# Comparing minibinder mutants against a Rhodobacterales LprI-domain protein

The target is a lysozyme inhibitor LprI N-terminal domain-containing protein from Rhodobacterales.

Target sequence: MKVLYFLFSFLISILPLKAEEIHQSPMVFEECSNKTNILISFQLSLEKYKLDGEKYNDEYKTHIFELDHLEQRVKKLEKEVIANPSNAEFWDNYDAIYETYKGAVIKINRFEEYGDQLQLDSNQLMSKFVNLRDEISENCDGKWQIGIIRKYCKNGNDQFLQFCKQFDK

Starting binder sequence: SPAERALANLIAQFQRYLLKLIERFRKKILRDTGGEISDEEIAAQLEAFVASPEFQAVVDIFLGIISFRKEKIQRKKARKRR

The predicted pose of the binder on its target:
């Protein structure tokens, strides 16, 4: 075996396959661009979940404030009924406030169920977002042949606009 | 508590994800310059990237989701005391 041929073949066969991948498939470019557009749509939906979480936190304060207010009124009227157990008007007032209080408890419990669903949905989308980011990094990062970049990025096609931004100067 | 530990793990995962974004940008700098760039200029470009609206938008999303989960944990504790 000739030493020159061995060194030359060895160097050629190792460097391009291991050091850095140069992408050349039009189909892979289209897939990477489509996944990039999906990733951006996931990010926009996550921004909406962030805002919905803020709105939930603000509305919860209103619900808990109302509940605390009604609890105090129930306790006050309860003491009046205990002190005047034969007063029918005090019993009527207590019963009315207690029914309103029970309604407020049901209302806040249903709102908390909505909050639990909001947390579940946002966590699921976050997982999809992180996984898709990793998939794009694994399959799409690196150099692309200039002919492929020119084919897809020259004409400002909206489908490829976001993925093509990495090639701007 | 189990819920607080799960939140701490989520925070750690978000921190690792952000560090991966920074590393990917550093690799892009080296690709674009062919390695003909000083360490000081790399650091300056990384600082600009971290300050960028693009990077900060991801940070804001993560912080918002973390904050929402923190508030729910504390509200469950407050409701149990009732």

Every structure and binding outcome here comes from computation rather than experiment.

## 1. F68E and E71Q

Binder Phe68, on helix 3, sits against the target's Gly53, Tyr56, Gly115, Leu118 and Gln119, while binder Glu71 touches target Asn57. With both changes, the binder is predicted to hold the target far less firmly. No reliable pose emerges, plausibly because a charge replaces a ring in a largely nonpolar pocket, although neither change is isolated. The starting design remains the current lead.

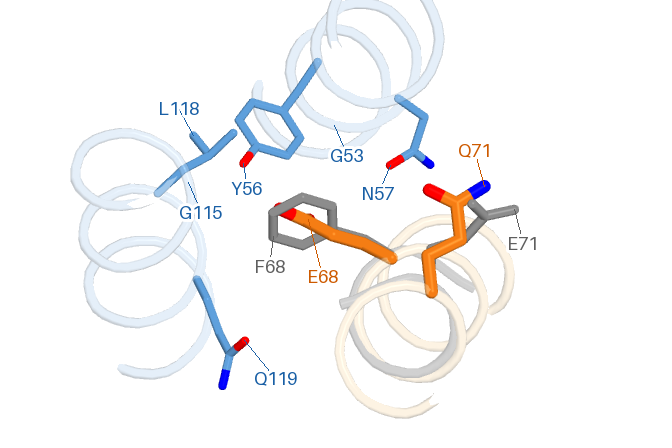
F68E and E71Q overlaid on the earlier pose near target Tyr56, Asn57 and Leu118, with old side chains gray, new ones orange and target residues blue. These views use one predicted model apiece and draw its polar contacts as dashes; some don't hold up in repeat predictions, and the text doesn't count them.

## 2. Y17F and R24P

On binder helix 1, Tyr17 touches target Val130 and Arg133. Binder Arg24 meets target Ser137 and pairs with Asp141, but lies near the like-charged Arg133. The changes are expected to leave binding about as is. The pose shifts, with Phe17 against target Met126, Ser127 and Val130, and Pro24 keeping only Ser137. Reduced repulsion may offset the lost salt bridge. Neither change is kept.

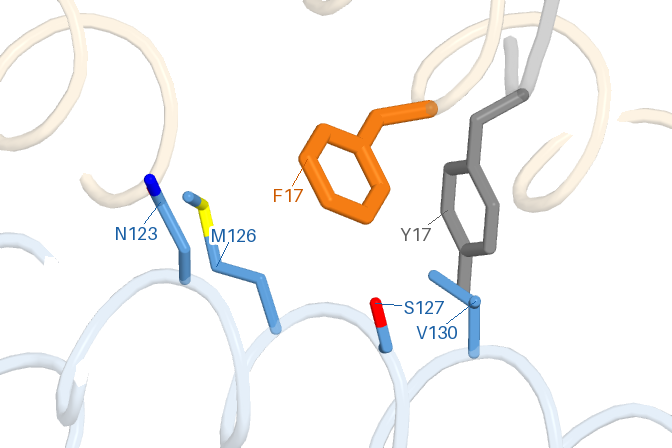
Y17F near target Met126, Ser127 and Val130, with the old binder overlaid on the new pose.

## 3. D60E

Binder Asp60, on helix 3, only grazes target Lys50. D60E seems to leave predicted affinity intact. The longer acid hardly engages that lysine either, suggesting a peripheral position, and Asp60 stays.

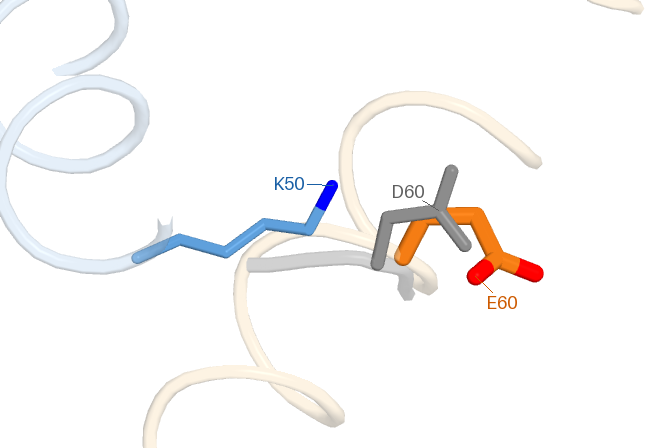
D60E beside target Lys50.

## 4. I61W

Binder Ile61, on helix 3, rests on target Leu46 and Glu47. Following I61W, the binder is predicted to bind far less tightly. It has no dependable pose, probably because the bulky indole cannot fit against this target helix. The change is dropped.

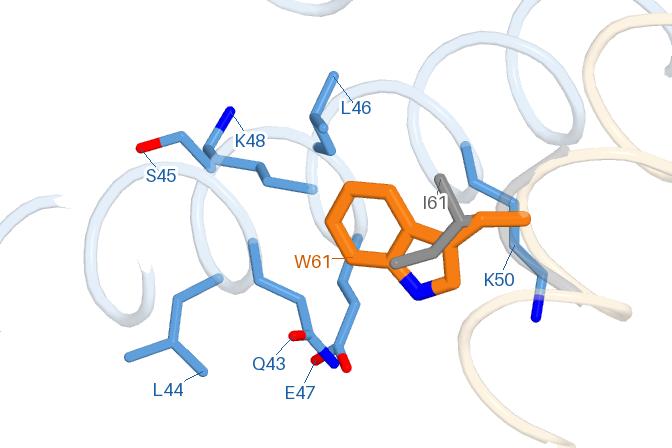
I61W overlaid on the earlier pose near target Gln43, Leu46 and Glu47.

## 5. L19V

Binder Leu19, on helix 1, makes no lasting contact with the target. With L19V, the modelled binder holds the target more firmly. Val19 also stays off the interface, while binder Ile65 gains contact with target Lys50. An indirect adjustment of helix packing is possible, but the contacts do not establish it. This mutant becomes the current lead.

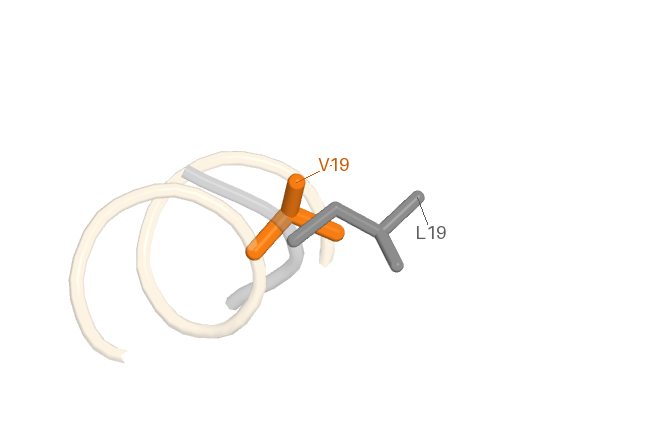
L19V, with no target residue near enough to draw.

## 6. I61N and F68I

Binder Ile61 touches target Leu46 and Glu47, and binder Phe68 touches target Gly53, Tyr56, Leu118 and Gln119. Together, the changes are expected to weaken binding greatly. No trustworthy pose remains. Polar asparagine may lose hydrophobic contact, branched isoleucine may fill the ring's space poorly, or both. The current lead stands.

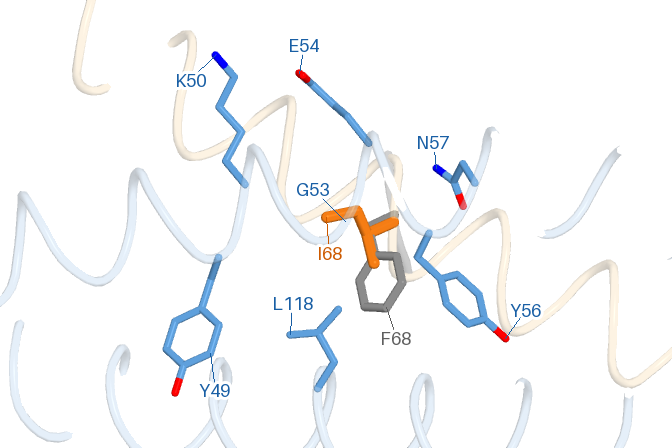
F68I overlaid on the earlier pose near target Gly53, Tyr56 and Leu118.

## 7. F68L and R82Y

Binder Phe68 occupies the same pocket, while the binder's terminal Arg82 forms salt bridges with target Asp68 and Glu71. The pair seems to diminish predicted affinity sharply, and is discarded. The binder cannot be placed reliably. Hydrophobicity alone may be insufficient at position 68, but losing the terminal arginine could also be responsible.

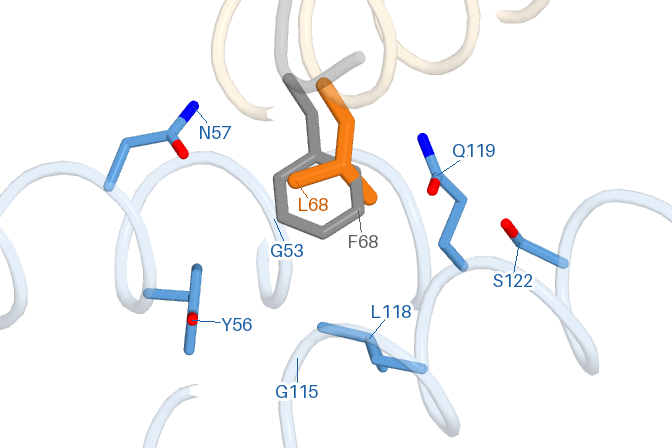
F68L among target Gly53, Tyr56, Leu118 and Gln119.

## 8. Q13L

Binder Gln13, on helix 1, brushes target Met126, Ser127 and Val130. Following Q13L, the binder is predicted to bind about as tightly as the current lead. Leucine only skims target Ser127 and Val130, probably burying too little surface to matter. Gln13 stays.

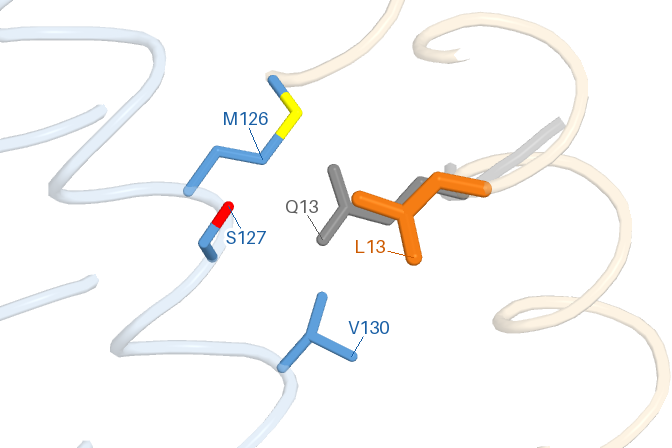
Q13L near target Met126, Ser127 and Val130.

## 9. L10E and D60Y

Binder Leu10, on helix 1, leans on target Met126, and binder Asp60 lightly touches target Lys50. With these changes, the computed binder holds the target less firmly, so neither is kept. Glu10 merely grazes target Asn123, and Tyr60 remains marginal. Losing the nonpolar contact with methionine is the likelier cause, though it is not tested alone.

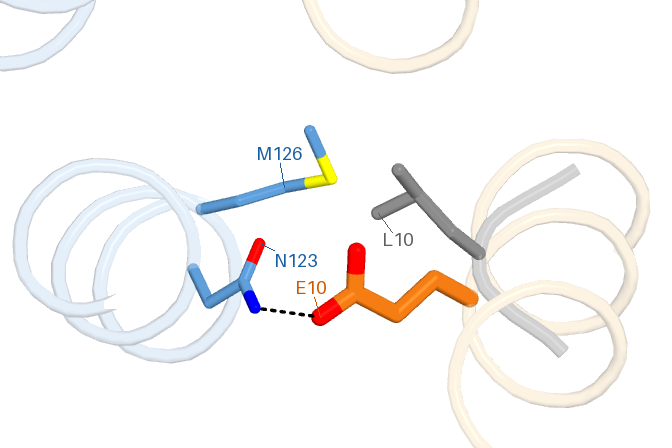
L10E beside target Asn123 and Met126.

## 10. K28Q and R79M

Binder Lys28, on helix 1, touches target Gln166. Binder Arg79, on helix 3, contacts target Ile64, hydrogen-bonds to Asn109 and pairs with Glu112. The changes are expected to weaken binding. Both new side chains make only glancing contact. Methionine cannot replace arginine's polar interactions, which may explain the loss, although K28Q could contribute. The current lead is unchanged.

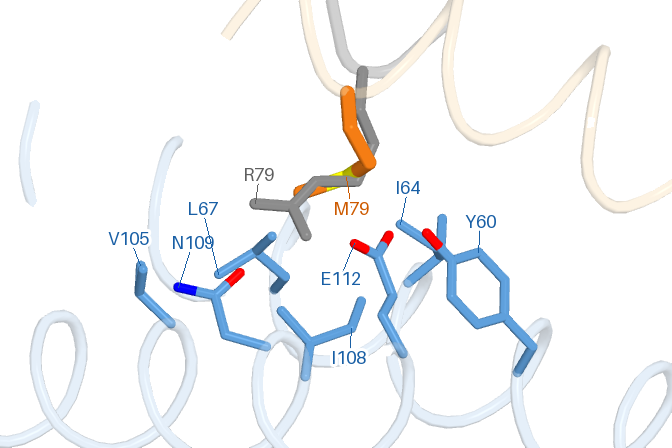
R79M near target Ile64, Asn109 and Glu112.

## 11. I65W

Binder Ile65, on helix 3, lies against target Leu46 and Lys50. I65W seems to diminish modelled affinity greatly. The pose moves, Trp65 meets target Ser122 instead, and binder Lys28, Phe62 and Lys72 lose contacts. The large ring probably pushes the binder out of position, and Ile65 stays.

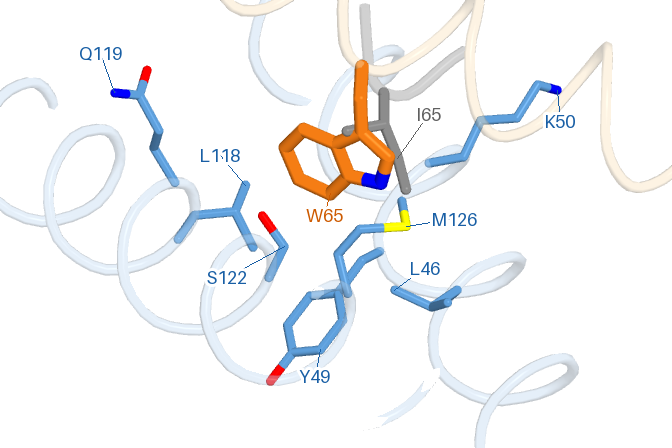
I65W among target Leu46, Lys50 and Ser122.

## 12. D39E and F68W

Binder Asp39, on helix 2, has no persistent target contact, while Phe68 sits against target Gly53, Tyr56, Leu118 and Gln119. Following both changes, the binder is predicted to bind more tightly. Trp68 contacts target Gly53, Leu118, Gln119 and Ser122, and its backbone hydrogen-bonds to Asn57. Binder Arg69 also gains hydrogen bonds. Glu39 stays off the interface, so better filling of the pocket is the likely but unproven explanation. Both changes enter the current lead.

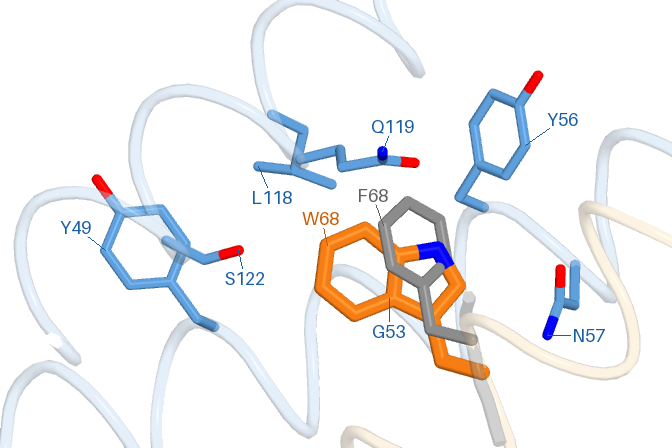
F68W among target Gly53, Asn57, Leu118, Gln119 and Ser122.

## 13. L21E and R69Q

Binder Leu21, on helix 1, scarcely reaches target Arg133. Binder Arg69, on helix 3, hydrogen-bonds to target Ser122, Asn123 and the Gln119 backbone. With both changes, the binder is predicted to hold the target more firmly. Glu21 forms a salt bridge with target Arg133, and Gln69 bonds to the same residues as before, although binder Arg24 loses its bridge to target Asp141. The new charge pair and the more compact polar side chain may each help. Both are carried forward.

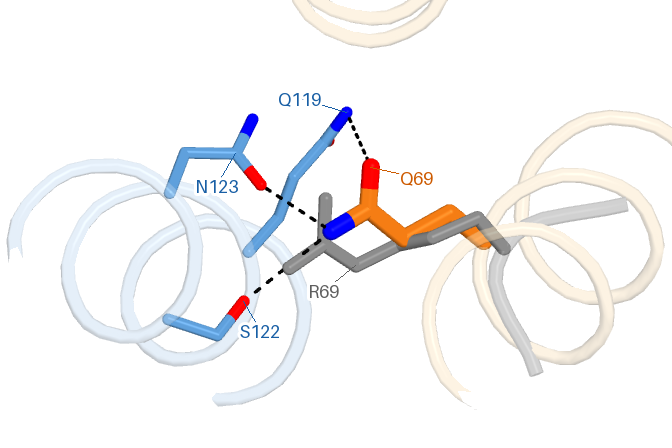
R69Q beside target Gln119, Ser122 and Asn123.

## 14. A3S and Q13L

On binder helix 1, the Ala3 backbone hydrogen-bonds to target Gln119. Binder Gln13 now lies against target Met126, Ser127 and Val130, hydrogen-bonding to the serine. The changes are expected to leave binding essentially as is. Ser3 adds a hydrogen bond to target Gln119, while Leu13 keeps the packing but loses its bond, so the effects may cancel. Neither is adopted.

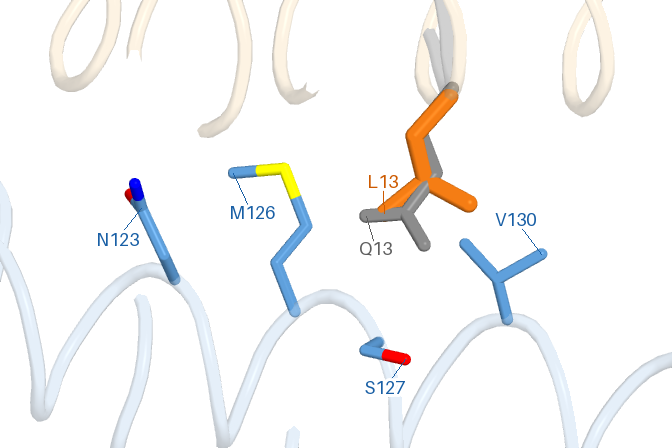
Q13L near target Asn123, Met126, Ser127 and Val130.

## 15. D60Q

Binder Asp60 still only brushes target Lys50. D60Q seems to leave computed affinity intact. Glutamine is equally marginal, suggesting that the charge here matters little. Asp60 is retained.

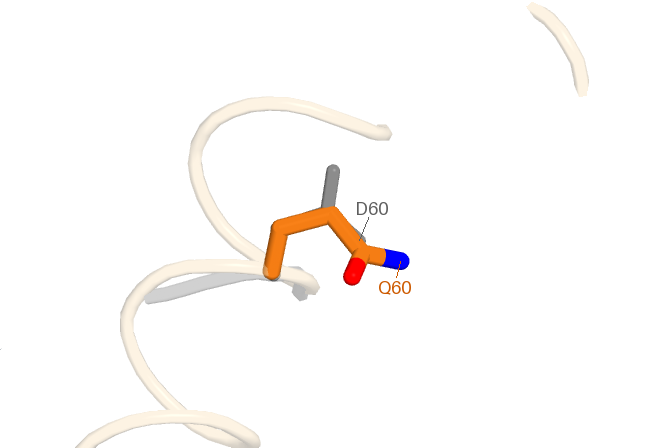
D60Q, with no target residue close enough to show.

## 16. A6M

Binder Ala6, on helix 1, lightly touches target Gln119 and Asn123. Following A6M, the binder is expected to bind about as tightly as the current lead. Met6 reaches target Gln119 and Leu120, and its backbone bonds to Asn123. However, binder Phe62 loses target Phe129 and Val130, perhaps cancelling the gain. The change is not kept.

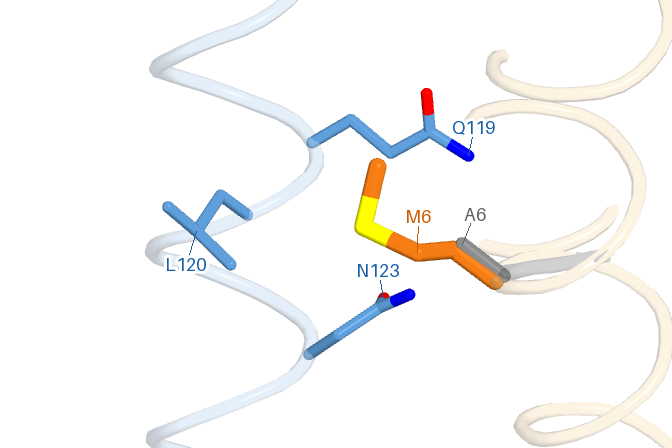
A6M near target Gln119, Leu120 and Asn123.

## What the predictions favor

The best design is mutant 13, carrying L19V, L21E, D39E, F68W and R69Q. It ranks far above the start, with a confidently predicted interface.

Final sequence: SPAERALANLIAQFQRYLVKEIERFRKKILRDTGGEISEEEIAAQLEAFVASPEFQAVVDIFLGIISWQKEKIQRKKARKRR

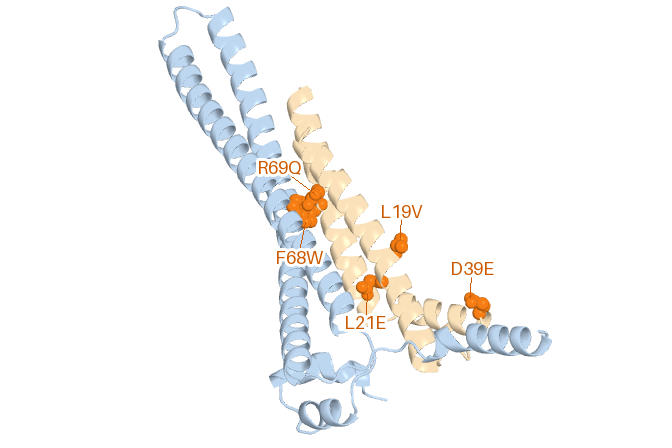
The final complex, with the target pale blue, the binder pale orange and side chains differing from the start as orange spheres.

The predictions favor a nonpolar core on binder helix 3: isoleucines at 61 and 65 against target Leu46, and an aromatic ring at 68, tryptophan in the best design, between target Gly53 and Leu118. Binder Leu10, Tyr17 and Phe62 cover the target's Met126, Phe129 and Val130.

Around that core, they favor complementary polar groups. Binder Gln69 hydrogen-bonds to target Gln119, Ser122 and Asn123, and an acid at binder position 21 pairs with target Arg133. Binder Lys72, Lys76, Arg79 and Arg82 meet the target's acidic Asp116, Glu112 and Asp68.

Binder positions 13 and 60 tolerate some variation. The predictions argue against tryptophan at 61 or 65. Less certainly, since these changes come paired with others, they disfavor nonaromatic residues at 68, asparagine at 61, an acid at 10 and removing the arginine at 79.